The target was ribonuclease P protein component 1 from Cuniculiplasma divulgatum.

Target sequence: MVYNIYGEEYLGRKITVLNSKNRQLLGVTGIVVKETKNMFSIEKSDMVRQIPKDSCDFNVNVEGTNYLIKGNLIRYRPENRLKELRKINKNLRRMN

Starting nanobody, numbered sequentially along the chain: EVQLVESGGGLVQAGGSLRLSCVASGITFSRAVMAWYRQPPGNERDWVATILLDETLYADSVKGRFTVSRDNAKNTLYLQMNSLEPEDTATYYCWDVNNEIWGQGTLVTVSS

Here is the predicted structure of the unmutated complex.
Amino acid sequence: MVYNIYGEEYLGRKITVLNSKNRQLLGVTGIVVKETKNMFSIEKSDMVRQIPKDSCDFNVNVEGTNYLIKGNLIRYRPENRLKELRKINKNLRRMN
Amino acid sequence: EVQLVESGGGLVQAGGSLRLSCVASGITFSRAVMAWYRQPPGNERDWVATILLDETLYADSVKGRFTVSRDNAKNTLYLQMNSLEPEDTATYYCWDVNNEIWGQGTLVTVSS
């Protein structure tokens, strides 16, 4: 089975905001401590921030490997994302 | 230690082209997530483009006009800017995403 970053568990992973409609979020980085359908909660230096998925693009690091993910494609609860991978991949191809 | 040095900025007339370079040292460049951002005078910093391996992402405002690329042998990130507009006037920064390191920037001025 081919590895797909969009099916990965993001809890405990380091993520960084690459682009956001809210410019104050640009470059914000931290460890994912909670994920909901619409948000990441990330922690750095004992501070937790809420980051909306649909307005951001991210870098995620998984076991030393970097990946790029589009936040608007992952608006699912983590437990549902695996069964939505076909839709995610279809939308990713259409967005280029 | 990680260092990023941008170059290639300057004054150019609208419709012209420039190629920016960012030389990196102290990192494993071939696997790095590298990005270009820009800060127009008096305004907030904007995202321009990101590159990881062969994957690239661009801001809508620069798609089709700008191309990010890299030369791993030279540890150099490039931004080719074509069809420049006065709105592209800004200080351009390269950014090493995972090390959270910015370069000092290079100024691009596009005159009408």
């Amino acid at each position: 089975m081919v590895y797909n970053i969009y099916g990965e568990e993001y809890l405990g992973r380091k993520i960084t905001v690459l682009n956001s409609k809210n410019r104050q979020l640009l470059g914000v980085t931290g460890i994912v401590v909670k994920e909901t359908k619409n948000m990441f909660s990330i922690e750095k230096s004992d501070m937790v921030r809420q980051i909306p998925k649909d307005s951001c693009d991210f870098n995620v690091n998984v076991e030393g490997t970097n990946y790029l993910i589009k936040g608007n494609l992952i608006r699912y609860r983590p437990e549902n994302r695996l069964k939505e991978l076909r839709k995610i991949n279809k939308n990713l191809r259409r967005m280029n | 230690e990680v260092q990023l040095v941008e170059s290639g900025g300057g004054l150019v007339q609208a419709g012209g082209s420039l190629r920016l370079s960012c030389v990196a040292s102290g990192i494993t460049f071939s696997r790095a997530v590298m990005a270009w951002y820009r800060q127009p005078p008096g305004n907030e910093r904007d995202w321009v483009a990101t590159i990881l391996l062969d994957e690239t992402l661009y801001a809508d405002s620069v798609k089709g006009r700008f191309t990010v690329s890299r030369d791993n042998a030279k540890n150099t990130l490039y931004l080719q800017m074509n069809s420049l507009e006065p709105e592209d006037t800004a200080t351009y920064y390269c950014w090493d995403v995972n090390n959270e390191i910015w370069g000092q920037g290079t100024l691009v001025t596009v005159s009408s």

All structures here were computed, and every verdict on binding came from a prediction about the interface, not from a measurement.

The first step, V97P in the nanobody's CDR3, was predicted to weaken binding greatly. V97 had rested against the target's T16, L18 and N59, all on β-strands, where its branched hydrocarbon side chain suited the leucine and the threonine methyl group. With proline, the nanobody could not be placed reliably on the target. Proline is also nonpolar, but its ring restricts the backbone and removes an amide hydrogen, so it may have distorted the loop. The starting sequence remained the working design.

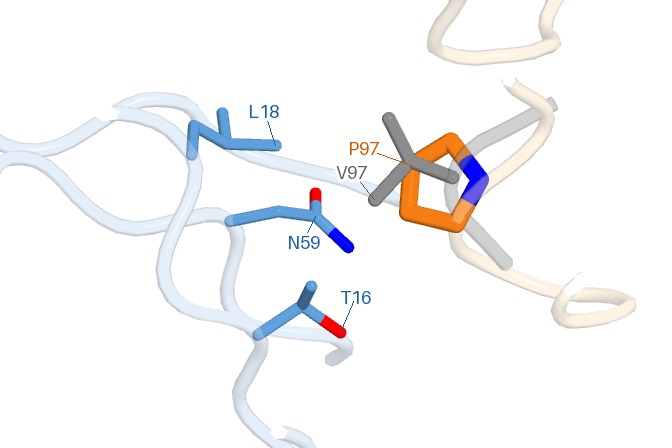
V97P is shown with target residues T16, L18 and N59, the old side chain in gray, the new one in orange and the target's residues in blue. The close-ups each come from a single predicted structure, whose polar contacts are dashed; a bond that most other predictions lack is treated as absent in the text.

Next came L52K in CDR2, which was predicted to bind far worse. The original leucine lay across the target's N66, Y67 and L68, a stretch of strand offering aromatic and aliphatic surface. The lysine variant had no dependable bound arrangement, so its contacts could not be read. A long, flexible chain ending in a charge was probably a poor substitute for a compact hydrophobic group on this patch. Leucine was retained.

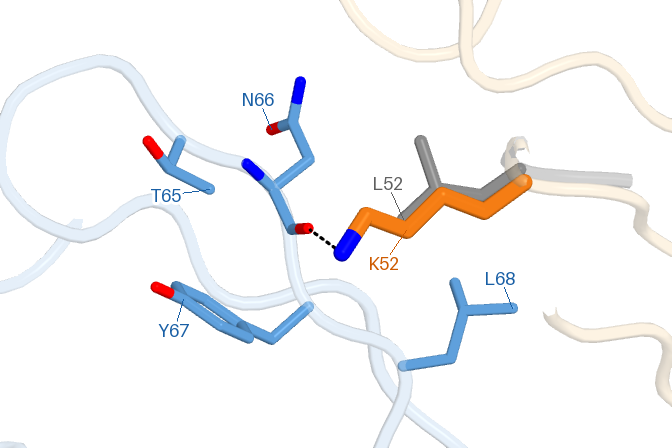
L52K is shown beside target residues T65, N66, Y67 and L68.

V33T, in CDR1, was predicted to boost binding. Valine had simply leaned on the target's N66, whereas threonine formed hydrogen bonds to both N59 and N66 and also packed against N59. Threonine has nearly the shape of valine, with a hydroxyl in place of a methyl group, so it could plausibly engage these asparagine amides without needing more room. The nanobody's N98 lost its own hydrogen bond to N59, but the exchange appeared worthwhile. V33T entered the working design.

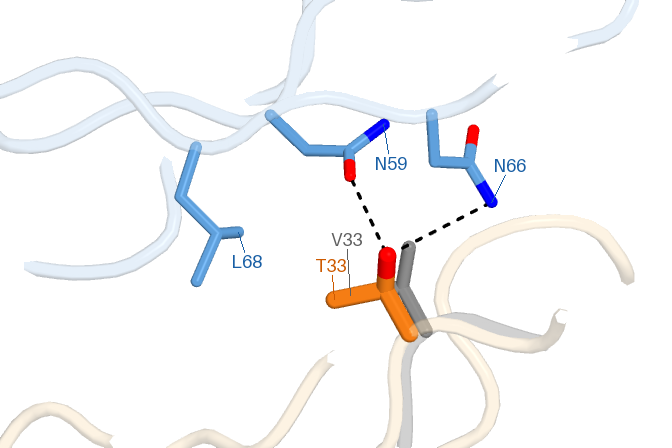
V33T is shown with target residues N59, N66 and L68.

With E55V in CDR2, predicted binding stayed about the same. Glutamate had touched the target's L68, and valine did likewise, while the nanobody's framework residue W47 lost contact with the target's L18. A hydrophobic residue might seem the better neighbor for leucine, but the methylene groups of glutamate may already have supplied what this contact needed. The working design kept E55.

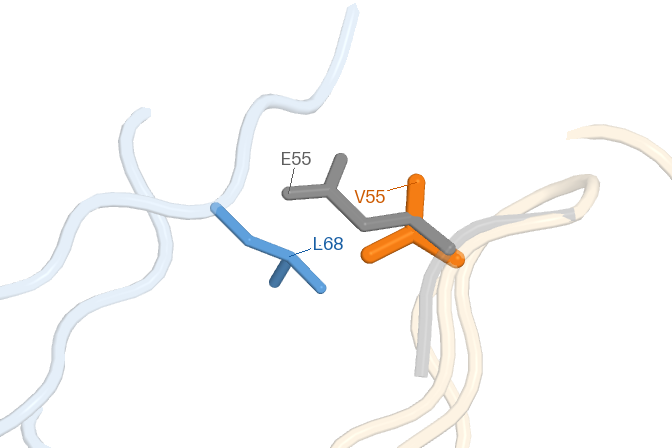
E55V is shown next to the target's L68.

The T33G variant was expected to be a much weaker binder. Glycine removed the side chain that had hydrogen bonded to the target's N59 and N66, and no trustworthy complex emerged. Valine had been tolerated here without any hydroxyl, so the missing hydrogen bonds were unlikely to be the whole explanation. Glycine probably also left a gap and made CDR1 more flexible. Threonine stayed.

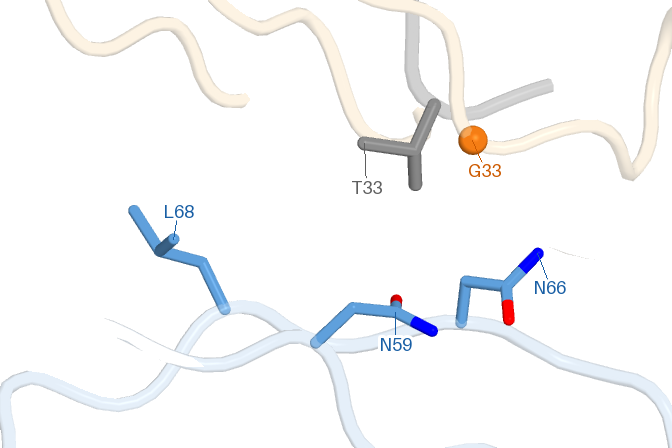
T33G is shown among target residues N59, N66 and L68.

L52Y was predicted to diminish binding sharply. Where leucine had covered the target's N66, Y67 and L68, tyrosine lay against T65 and N66 and hydrogen bonded to the backbone of N66. Contact with Y67 and L68 was gone, and the nanobody's Y37 also parted from the target's L26. The larger ring apparently could not sit where leucine had, and a new hydrogen bond did not make up for the lost hydrophobic packing. The mutation was discarded.

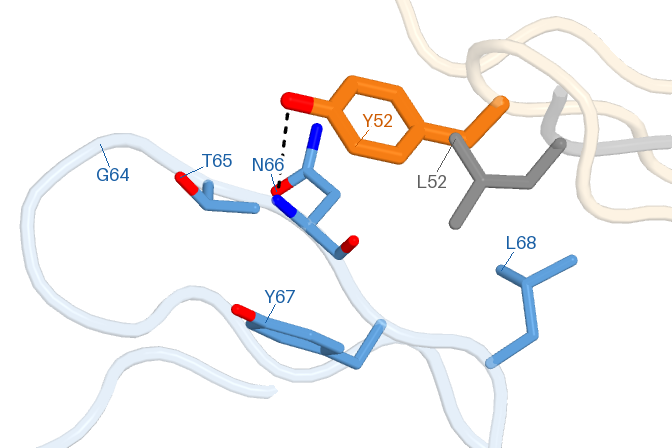
L52Y is shown along the target segment from G64 to L68.

L52K was then tried again, now in the presence of T33, and was predicted to bind far worse than the working design. Leucine's packing on the target's N66, Y67 and L68 once more gave way to a complex too uncertain to interpret. The hydrogen bonds from CDR1 evidently could not offset the change in CDR2, and L52 was kept.

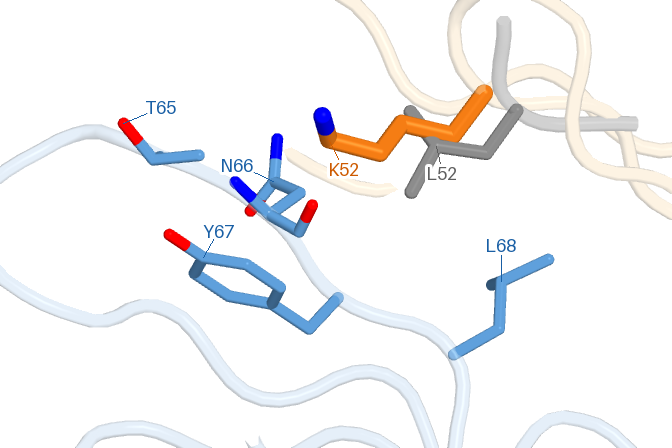
L52K, in the T33 background, is shown with target residues T65, N66, Y67 and L68.

For T33R, the prediction was a large weakening of binding. Threonine had fitted against the target's N59 and bonded to N59 and N66, but the arginine variant found no convincing position on the target. Arginine is a capable hydrogen bond donor, yet it is charged and reaches much farther from the backbone. The site seemed to need a side chain of the right length as well as suitable chemistry, and the working design was unchanged.

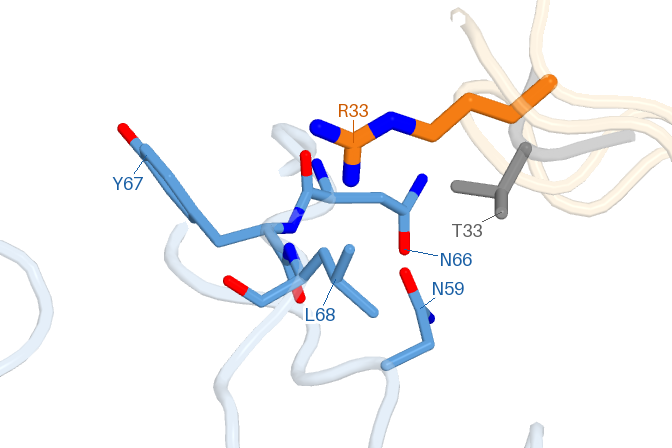
T33R is shown near target residues N59, N66, Y67 and L68.

The CDR2 mutation L57T was predicted to strengthen binding. The nanobody's L57 had touched the target's L68, whereas threonine made no persistent contact with the target. Elsewhere, the nanobody's E100 picked up packing against the target's T29, and its W47 lost contact with L18. These shifts did not clearly explain the gain. A smaller, more polar residue may have suited the edge of the interface, or allowed the nanobody to settle a little differently. L57T was carried forward alongside V33T.

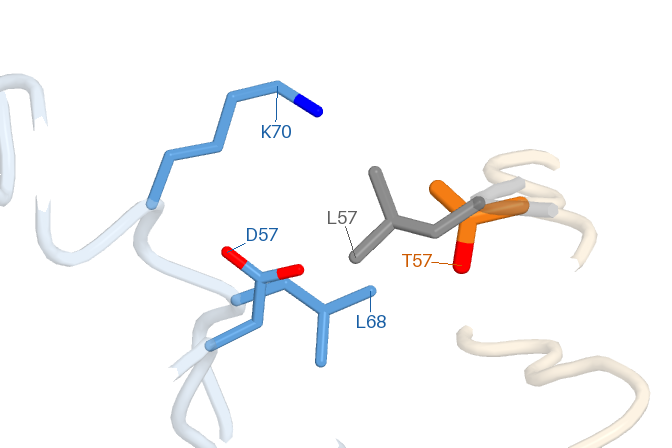
L57T is shown with the target's D57, L68 and K70.

W95F, in CDR3, was predicted to bind better. In the working design, tryptophan only grazed the target's G27, while phenylalanine packed against it. The nanobody's N98 also gained a backbone hydrogen bond with the target's K14. Glycine has no side chain and leaves a flat stretch of backbone on which an aromatic ring can lie. The smaller ring may have fitted there more closely and let the rest of CDR3 approach the target. F95 joined T33 and T57 in the working design.

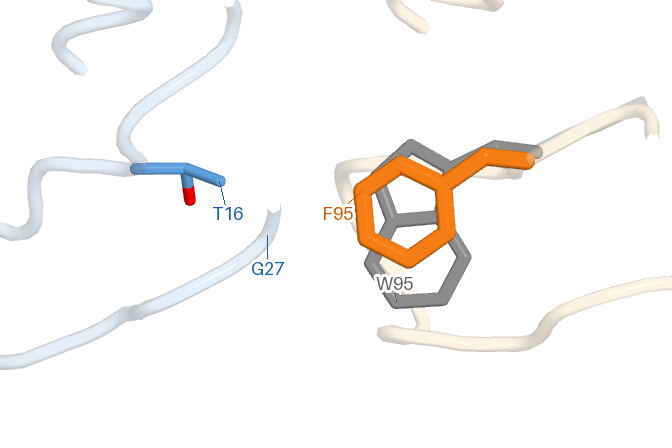
W95F is shown with target residues T16 and G27.

R31G, in CDR1, left predicted binding essentially unchanged. The nanobody's R31 had used its backbone to hydrogen bond with the target's N66, and glycine preserved that bond. Since a main-chain interaction can survive removal of the side chain, the result suggested that arginine's length and charge contributed little here. With no gain from the change, R31 was retained.

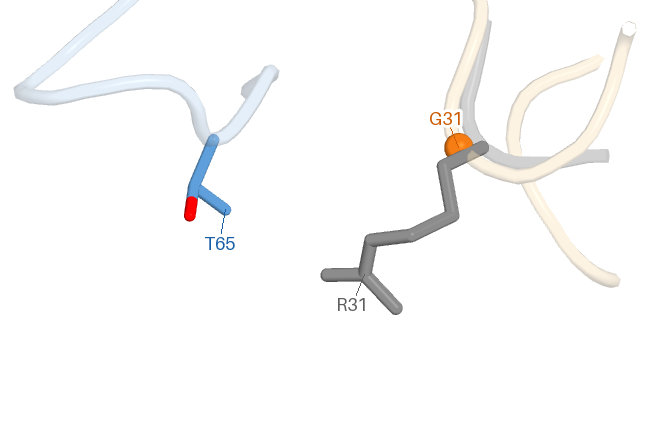
R31G is shown near the target's T65.

When L52K was introduced into the design carrying T33, T57 and F95, it was expected to be a far weaker binder. Leucine still spanned the target's N66, Y67 and L68, and replacing it with lysine again left the binding geometry unresolved. The same result in different backgrounds suggested that the need for hydrophobic packing at this position persisted despite gains elsewhere. Lysine was not adopted.

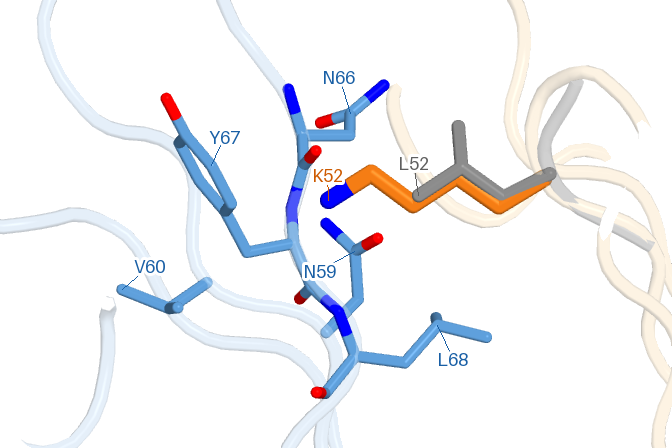
The L52K variant is overlaid on the earlier design's pose, with target residues N59, V60, N66, Y67 and L68.

The A32Q variant, altered in CDR1, was predicted to bind about as well as the working design. Alanine had only brushed the target's N66, and the longer glutamine did no more, forming no hydrogen bond despite its amide group. The nanobody's V97 gained contact with the target's L18, without an evident benefit. Position 32 seemed to lie at the margin of the interface, and alanine stayed.

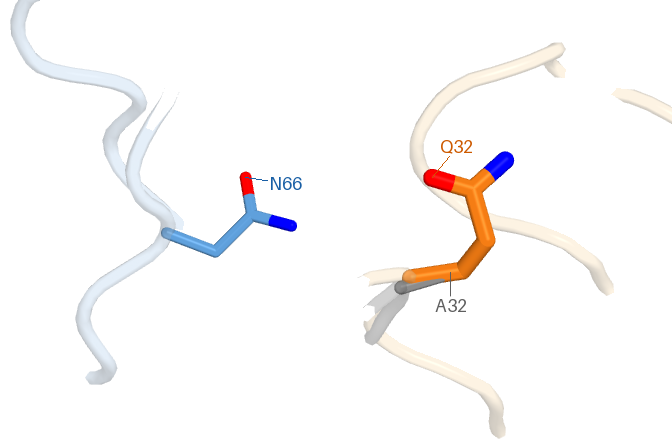
A32Q is shown beside the target's N66.

L52G was predicted to weaken binding. In place of leucine's broad contact with the target's N66, Y67 and L68, glycine made only a glancing contact with L68. The predicted penalty was smaller than those for lysine and tyrosine, although the backgrounds were not all the same. Leaving this patch uncovered may have cost less than forcing a charged or oversized group onto it. The working design kept leucine.

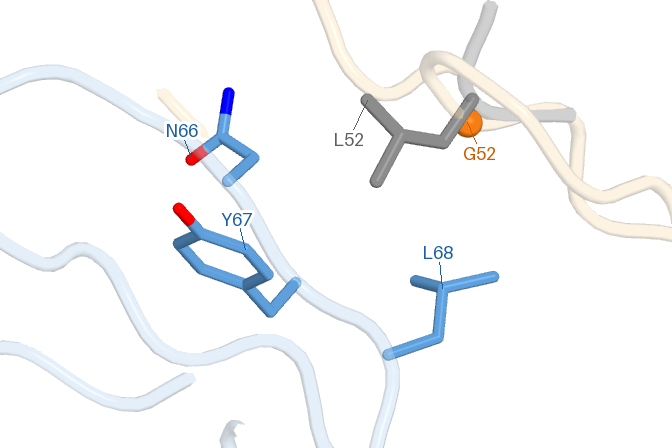
L52G is shown with target residues N66, Y67 and L68.

With L52V, the nanobody was predicted to bind worse. Valine kept the contact with the target's N66 but did not reach Y67 or L68, and the nanobody's T50 and E55 also lost their packing on L68. Its V97 gained contact with the target's L18, which did not compensate. Valine is hydrophobic but a carbon shorter than leucine, so the result pointed to a need for reach and shape as well as nonpolar character. L52 remained.

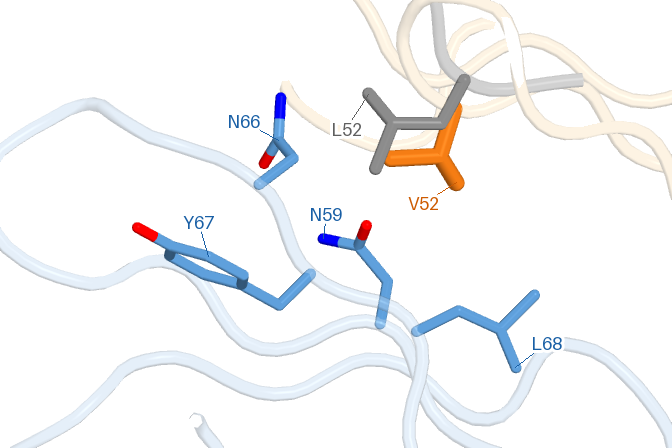
L52V is shown with target residues N59, N66, Y67 and L68.

T33F was predicted to diminish binding severely. In the working design, threonine packed against the target's N59 and hydrogen bonded to it, while the phenylalanine variant yielded no reliable complex. Its ring lacked a hydroxyl and probably demanded more space than the site offered. Together with valine, glycine and arginine, it suggested a position suited to a small branched side chain, preferably a polar one. The mutation was not kept.

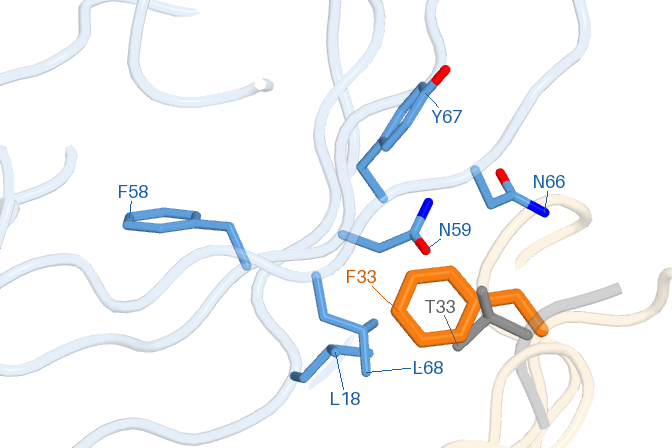
The T33F variant is overlaid on the earlier design's pose, with target residues L18, F58, N59, N66, Y67 and L68.

The best design overall was V33T+L57T+W95F. It was expected to be a much stronger binder than the starting nanobody, and its interface was modelled with confidence.

Final sequence: EVQLVESGGGLVQAGGSLRLSCVASGITFSRATMAWYRQPPGNERDWVATILLDETTYADSVKGRFTVSRDNAKNTLYLQMNSLEPEDTATYYCFDVNNEIWGQGTLVTVSS

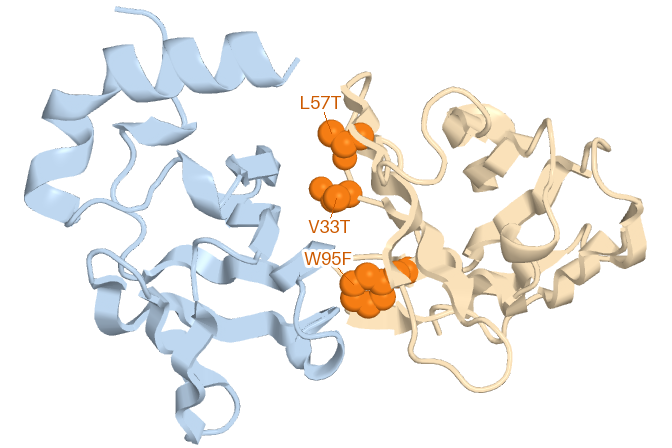
The whole final complex is shown with the target in pale blue, the nanobody in pale orange and the side chains that differ from the start as orange spheres.

The predictions favored a binder that matched the target's strands closely in size and chemistry. Nanobody position 52 was best served by leucine, lying across the target's N66, Y67 and L68, and position 33 by threonine, hydrogen bonded to the target's N59. In CDR3, they favored phenylalanine over tryptophan at 95, against the target's G27, and valine over proline at 97, against T16 and N59. Threonine was preferred to leucine at 57 for reasons that remained unclear, while the substitutions tried at 31, 32 and 55 made little difference.

Other contacts supported the final model but were never tested by mutation. The nanobody's D46 formed a salt bridge with the target's R23, and its E100 did so with K14 and K44. Its Y37 hydrogen bonded to the backbone of the target's L18, and its N98 to K14 and N66. With those contacts in place, the predictions favored modest refinements of fit and argued against proline at 97, glycine or bulky side chains at 33, and charged, larger or shorter replacements for the leucine at 52.